# Shaping a minibinder against a halobacterial growth inhibitor

The target is a growth inhibitor protein from Halobacteria. Its binding site combines several strand residues with a glycine-containing loop and the start of the chain.

Target sequence: MEPERGDVVRSHDPFKLGTEKQRPWLIVSNETHPFDGEQFLAVAVSTKQYDRSLPLRSDVWEVGGVPCESFVSPWAVHSPRREDLIAWQGRVTESFIERVIDELKRYLG

Starting binder, a helical minibinder of 65 residues: PTEEEILSMTREELYQEAFGIYAMRLYRALKAGKITFAEAQRKSDEFERRYLNDAEALRAWLRAA

The predicted pose of the binder on its target:
Amino acid sequence: MEPERGDVVRSHDPFKLGTEKQRPWLIVSNETHPFDGEQFLAVAVSTKQYDRSLPLRSDVWEVGGVPCESFVSPWAVHSPRREDLIAWQGRVTESFIERVIDELKRYLG
Amino acid sequence: PTEEEILSMTREELYQEAFGIYAMRLYRALKAGKITFAEAQRKSDEFERRYLNDAEALRAWLRAA
Repeated sequence: MEPERGDVVRSHDPFKLGTEKQRPWLIVSNETHPFDGEQFLAVAVSTKQYDRSLPLRSDVWEVGGVPCESFVSPWAVHSPRREDLIAWQGRVTESFIERVIDELKRYLG
Repeated sequence: PTEEEILSMTREELYQEAFGIYAMRLYRALKAGKITFAEAQRKSDEFERRYLNDAEALRAWLRAA
């Protein structure tokens, strides 16, 4: 699997070690990542809405979707490896990924 | 998944399992050049329309997959 920025992929949850649970992640890194193709930067997708979460409404998906109301947490950053990616969930619009990245930047200064 | 797992899943779990399989088929077809992105979009929308809210159809789909 060779995900690109804007792809939503499923991976093992890095915060629940030793579990078979999978979690969707939105890829936010592009081809300039020094280990692109093998490592990525991604933000978590959750069914829980937190303050500053961005809703994954049906209109933000170019392809794919989720079966229940979900939210992107722009602060919940992880660096998944390609070998840990299990499945492709779809791809979001460019405008949505830009909004996610803008929100993440707010937390980084 | 096993028949026992299919019978125990919620509609949301069934959808995620079925669409997970189907989406990987779309992804592989896209990467192989067998379908365009527009075709993948249409197929994904059609799958959602047909299956998102129909647990029995999802069970049948998974049994046949």

The binder's helix 2 runs from target P67, past target Q89 and W88, to target M1, E2 and E4. Helix 3 lies along the target loop at E62, V63 and G64. Below, target residues are always labelled as such, and all others belong to the binder. Every structure and effect on binding here is computed, not measured.

## The proline and tryptophan patches

Trial 1 is Y15R. For this variant, predicted binding to the target deteriorates sharply. Y15 rests against target P67, a common pairing of aromatic and proline rings, and a flexible, charged arginine is probably a poor substitute. The model cannot place the variant reliably, so its new contacts are unknown. Y15 stays.

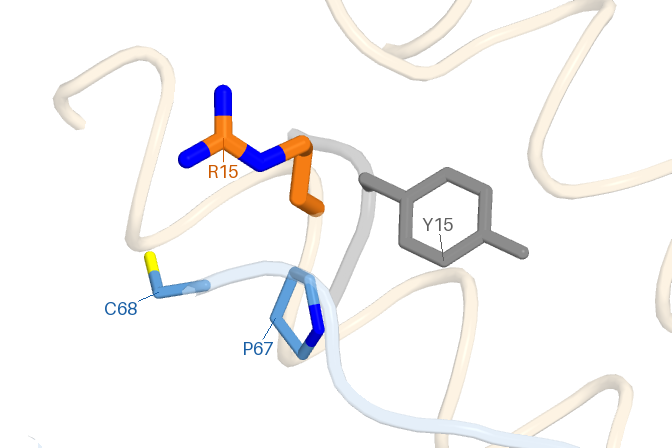
Y15R near target P67 and C68, with the old side chain gray, the new one orange and target residues blue. In every panel, a dashed line is a polar contact in that particular model; a bond that most other predictions lack is treated as absent in the text.

Trial 2 tries A23M; binding rises greatly, per the model. Both side chains touch target W88, but the longer methionine probably covers more of its broad indole ring. F19 also gains contact with target Q89 and L30 with target W88, while Q16 leaves target R10. A23M is carried forward.

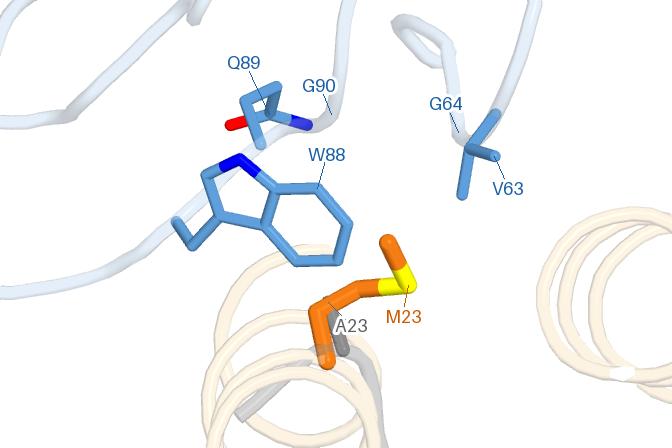
A23M beside target W88, Q89 and G90.

## The glycine loop and neighbouring strand

Trial 3 introduces Q41N/S44L, and predicted binding worsens severely. N41 hydrogen bonds to the backbone of target E62 and G64, but L44 only grazes target G64, where serine made a hydrogen bond. Y15 and Q16 also lose target P67. Leucine may be too bulky so close to the backbone, though the mutations are not tested separately. The pair is dropped.

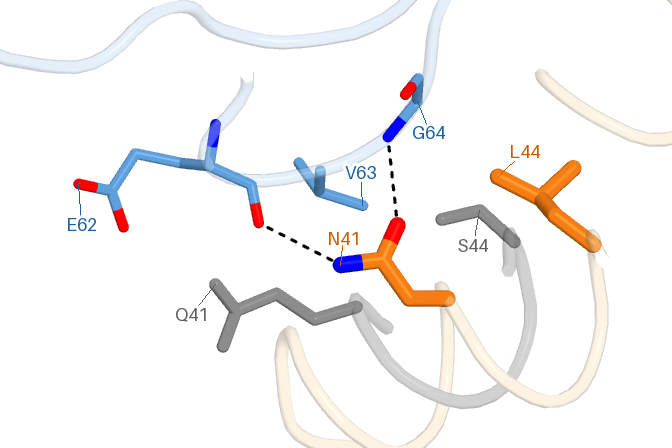
Q41N/S44L along target E62, V63 and G64.

In trial 4, per the model, F19W/G20S enhances recognition of the target. W19 lies across target G64 and G65 and hydrogen bonds to the backbone of target Q89. Glycines leave a backbone accessible to a flat ring, and tryptophan has an NH donor that phenylalanine lacks. S20, like the glycine before it, hardly reaches target R10 and A87. W19 is thus the likelier contributor, but the gain belongs to the pair, and both join the best design so far.

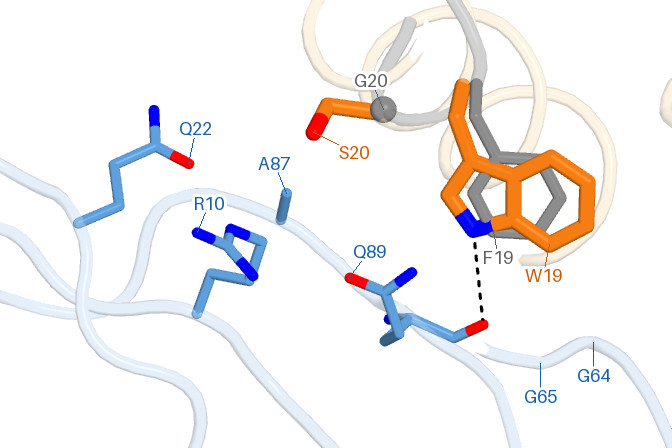
F19W/G20S among target R10, G64, G65, A87 and Q89.

## The length of helix 2 and the binder's loop

With E12D/K31R in trial 5, modelled binding appears greatly diminished. R31 keeps the salt bridge to target E4 and adds bonds to target E2, while D12 gives up a faint touch on target C68. W19 loses its hydrogen bond to the backbone of target Q89, which may matter more than extra charge pairing at the edge. Neither mutation is kept.

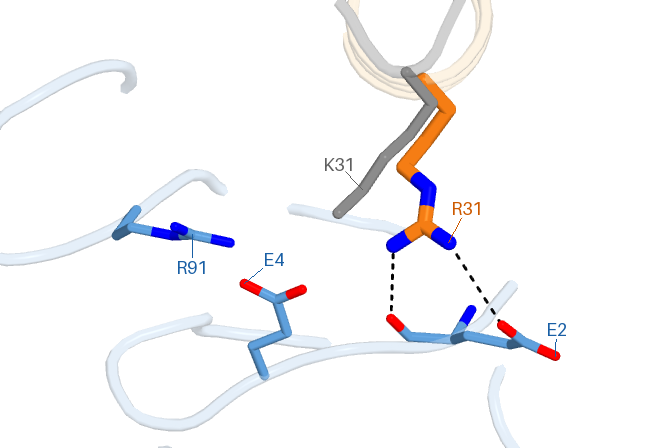
K31R near target E2, E4 and R91.

For trial 6's W19Q/M24R variant, binding is predicted to deteriorate steeply. The pair removes the ring over the target glycines and puts a charge where M24 nestles among target M1, A87 and W88. Lost nonpolar packing is a plausible cause, but there is no dependable model of this complex to inspect. The variant is set aside.

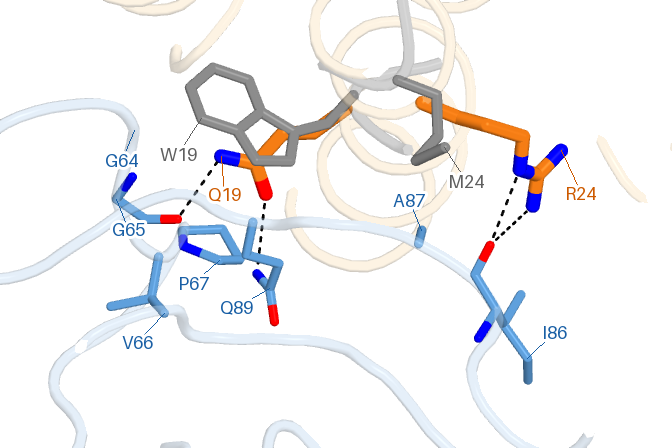
W19Q/M24R with target G64, G65, A87 and Q89.

Trial 7 tries E12K/M24Q; binding drops heavily, per the model. K12 reaches target C68, and Q24 trades methionine's packing for a hydrogen bond to the backbone of target W88. Other hydrogen bonds appear, but W19 loses its bond to target Q89 and L52 leaves target P67. The new polar contacts apparently cannot repay these losses, and the pair is discarded.

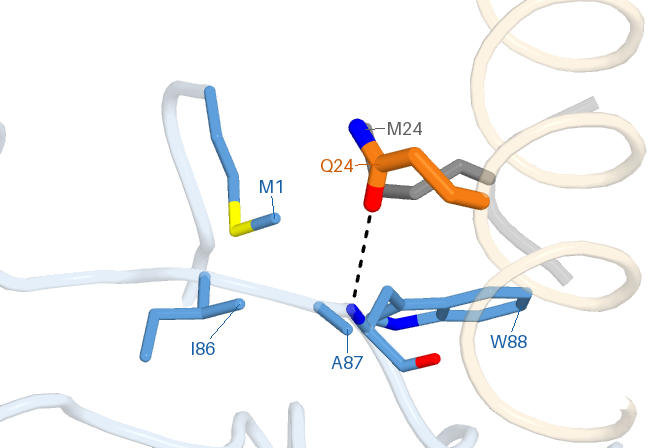
M24Q beside target M1, I86, A87 and W88.

In trial 8, computed binding with L52A worsens greatly. L52 reaches from a binder loop to target P67, and alanine is too short to hold that contact. W19's bond to the backbone of target Q89 also disappears, suggesting that this outlying leucine helps seat the whole binder. L52 stays.

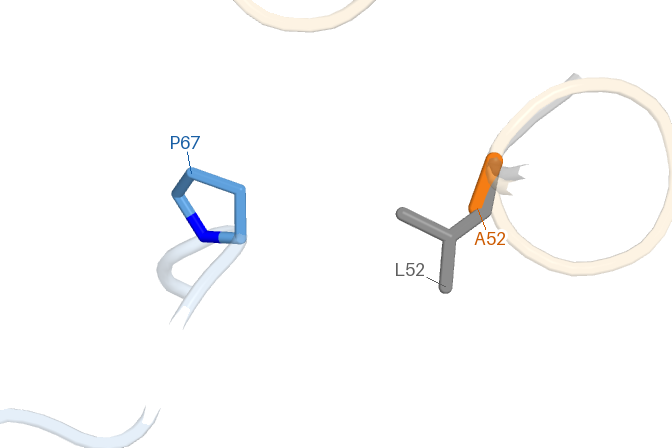
L52A opposite target P67.

Per the model, trial 9's W19R/S20V strongly impairs recognition of the target. R19 hydrogen bonds to the backbone of target G65 but does not reproduce the ring's packing, and V20 only brushes target A87. Y15 and Q16 lose their target contacts too, as though this stretch of helix has lost its support. W19 and S20 remain.

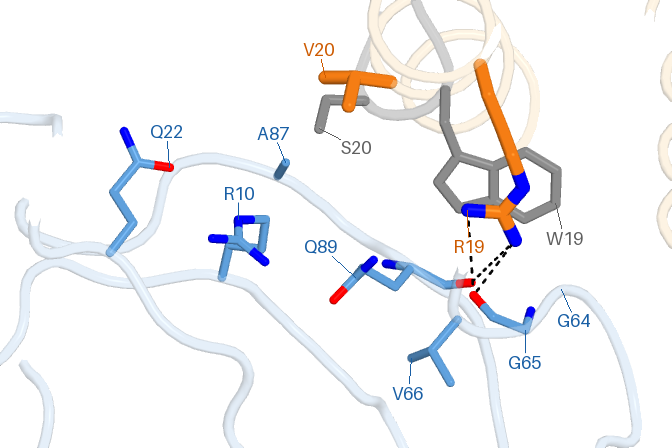
W19R/S20V among target G64, G65, A87 and Q89.

## Helix 3 and the middle of helix 2

In the presence of F37L/Q41N, trial 10, predicted binding appears enhanced. L37 keeps contact with target E62 and V63 but no longer meets target R91. N41 rests on target V63 in place of glutamine's hydrogen bond to the backbone of target E62. Smaller side chains may fit this loop more comfortably, though the contacts do not clearly explain the gain. Both are carried forward. Q41N's presence here also casts suspicion on S44L in trial 3.

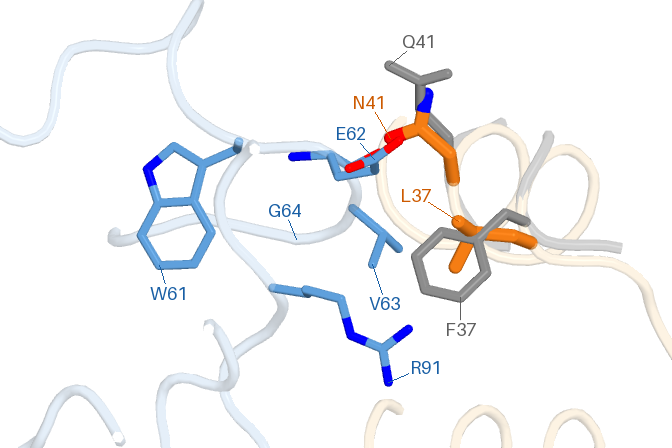
F37L/Q41N against target E62, V63 and R91.

Trial 11 is M23Y/L52K, for which expected binding deteriorates drastically. A rigid ring replaces the pliable methionine on target W88, and a charge replaces the leucine on target P67. Either could disrupt the fit, and the predicted arrangement is too uncertain to say which. Neither is retained.

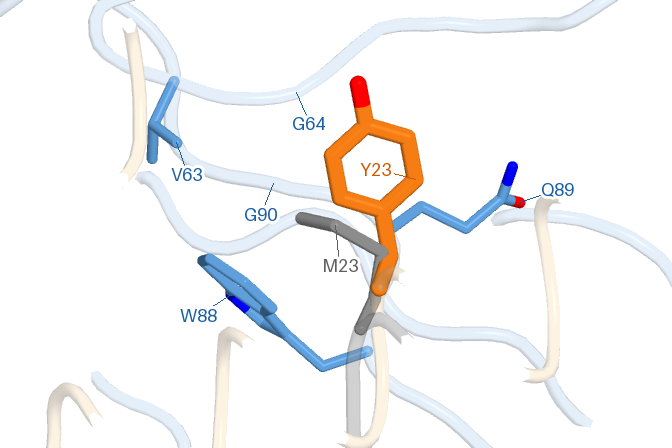
M23Y near target V63, G64 and W88.

Trial 12 tries Y27K/L37V; modelled binding drops. K27 still touches target W88 and forms a salt bridge with target D7, but gives up tyrosine's contact with target M1 and its hydrogen bond to the backbone of target E2. The shorter V37 loses target V63. The salt bridge seems insufficient compensation, and the best design so far is unchanged.

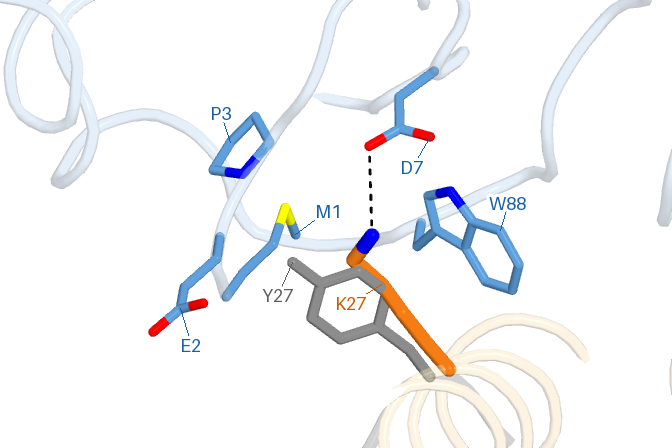
Y27K with target M1, E2, D7 and W88.

Predicted binding with Q16I/M24F, trial 13, worsens sharply. I16 stays against target R10 but cannot make glutamine's hydrogen bond to target Q89. F24 finds no stable contact where methionine touched target M1, A87 and W88, so being hydrophobic is probably not enough there without the shape to fit. The pair is dropped.

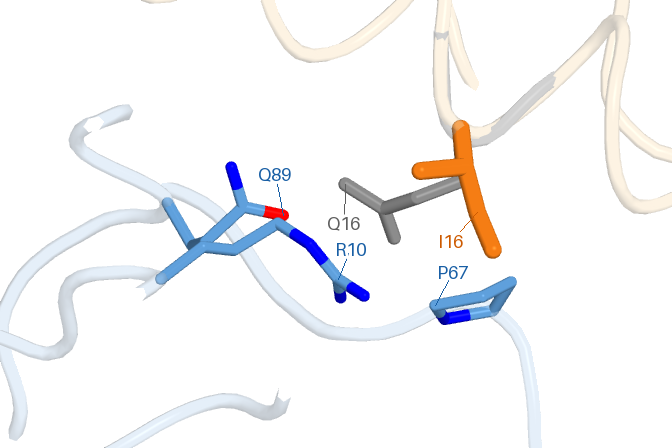
Q16I near target R10, P67 and Q89.

Per the model, L37D/N41I in trial 14 severely impairs recognition. D37 swaps leucine's packing for a salt bridge with target R91, while I41 covers target E62 and V63. The hydrogen bonds from S44 to target G64 and from W19 to target Q89 both vanish, which suggests that the helices sit less well against the target backbone. L37 and N41 stay.

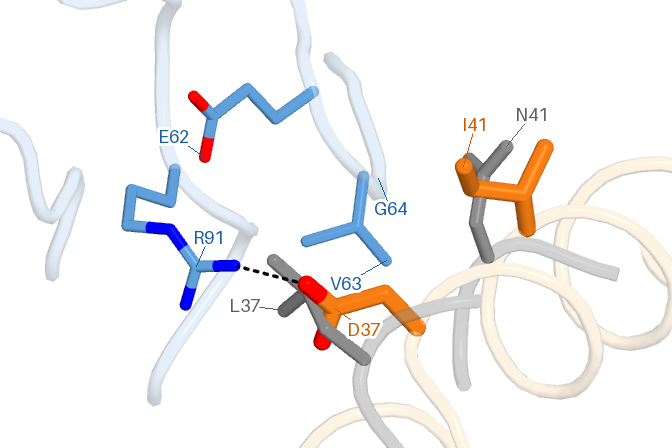
L37D/N41I beside target E62, V63, G64 and R91.

## The strand face and its edges

With E13D in trial 15, computed binding appears essentially unaffected. Neither side chain at this helix 2 position makes lasting contact with the target, and the charge is conserved, which probably explains the indifference. The best design so far keeps E13.

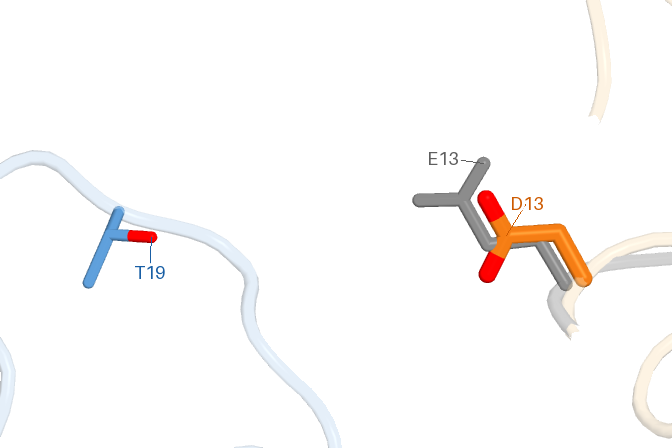
E13D shown with target T19.

For trial 16's M23Q/K31E variant, predicted binding deteriorates greatly. Q23 still touches target W88 and adds a hydrogen bond to the backbone of target Q89. E31, however, loses the salt bridge to target E4 and brings negative charge to an acidic patch, and S44 loses its bond to target G64. Repulsion and a more polar partner for target W88 may both contribute. The pair is rejected.

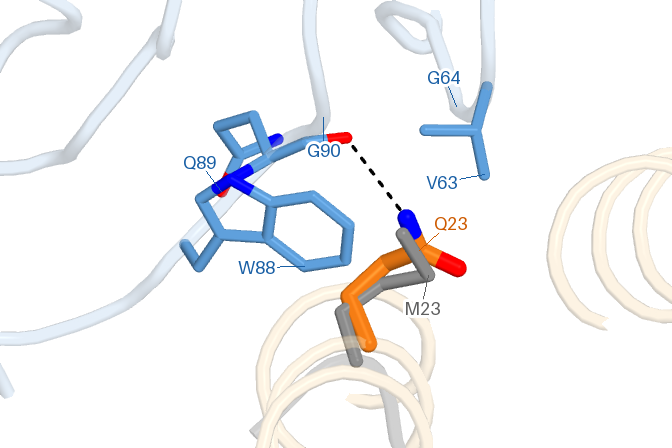
M23Q beside target G64, W88 and Q89.

Trial 17 tries M24F/Y27R; binding falls steeply, per the model. R27 preserves the contacts with target E2 and W88 and pairs with target D7, but loses target M1. F24 merely skims target M1. As in trial 13, phenylalanine fails to reproduce methionine's packing, although it is again not the only change. Neither mutation is kept.

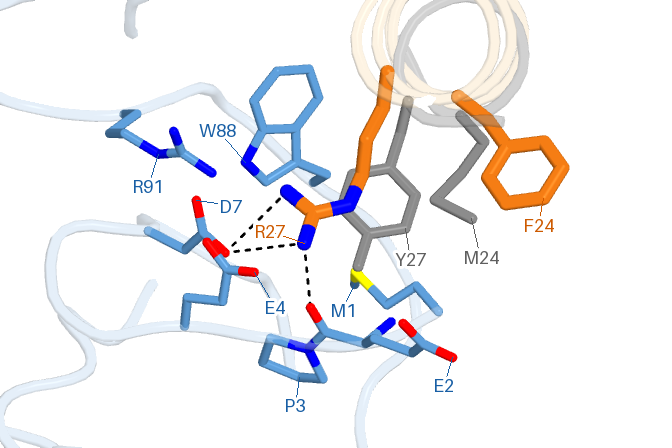
M24F/Y27R among target M1, E2, D7 and W88.

In trial 18, expected binding with Q16D/M24R worsens greatly. The shorter D16 loses the hydrogen bond to target Q89 and scarcely reaches target R10, despite their opposite charges. R24 bonds to the backbone of target I86 instead of filling methionine's nonpolar patch, and W19 loses its bond to target Q89. The pair is discarded.

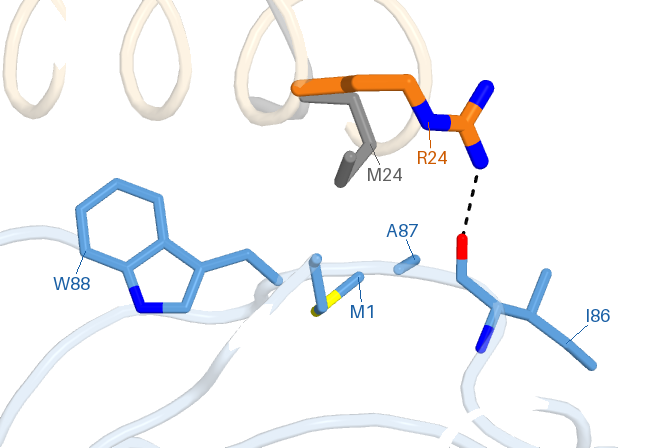
M24R near target M1, I86, A87 and W88.

Per the model, trial 19's Q16D/L37A impairs recognition of the target. The hydrogen bonds from positions 16 and 19 to target Q89 are again lost. A37 touches only target E62, with A40 taking up target V63. Since Q16D is shared with trial 18, the milder decline suggests that L37A costs less than M24R in this setting. This pair is also dropped.

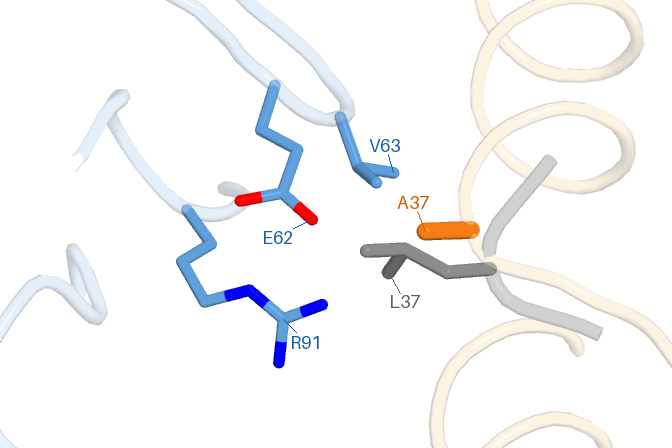
L37A facing target E62, V63 and R91.

## The interface as a whole

The best design overall comes from trial 10. It carries F19W/G20S/A23M/F37L/Q41N and is predicted to bind far better than the start, with a confidently modelled interface.

Final sequence: PTEEEILSMTREELYQEAWSIYMMRLYRALKAGKITLAEANRKSDEFERRYLNDAEALRAWLRAA

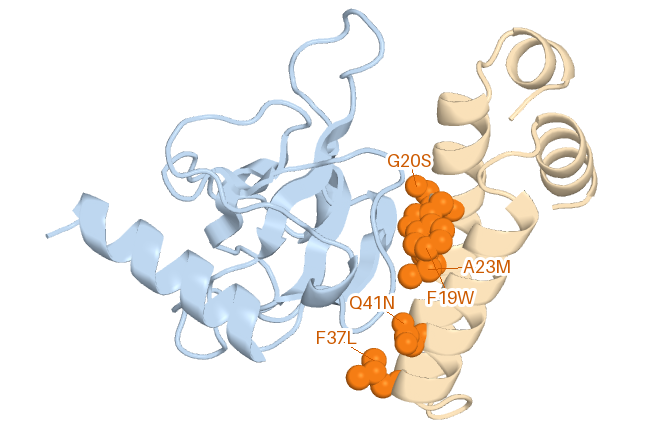
The final complex, with the target pale blue, the binder pale orange and side chains that differ from the start as orange spheres.

The predictions favor a nonpolar centre on helix 2: flexible methionines at 23 and 24 around target W88, with Y27 bridging to target M1 and the backbone of target E2. Of the gains, only A23M is isolated by a single mutation. At 19 they favor tryptophan, which both covers target G64 and G65 and hydrogen bonds to the backbone of target Q89, a bond missing from many poorer variants.

Around this centre, they favor an aromatic Y15 and a sizeable aliphatic L52 on target P67, Q16 reaching target Q89, and K31 opposite target E4. On helix 3, the preferred combination is modest in size, with L37 and N41 against target V63 and a small S44 bonding to the backbone of target G64.

The changes to avoid are a charge at 15, a shortened side chain at 52 and, on the evidence of paired mutations, polar replacements at 19, polar or aromatic ones at 23 and 24, charges at 27 or 37, and bulk at 44. Above all, the predictions do not reward new salt bridges or hydrogen bonds bought at the expense of well-fitted packing.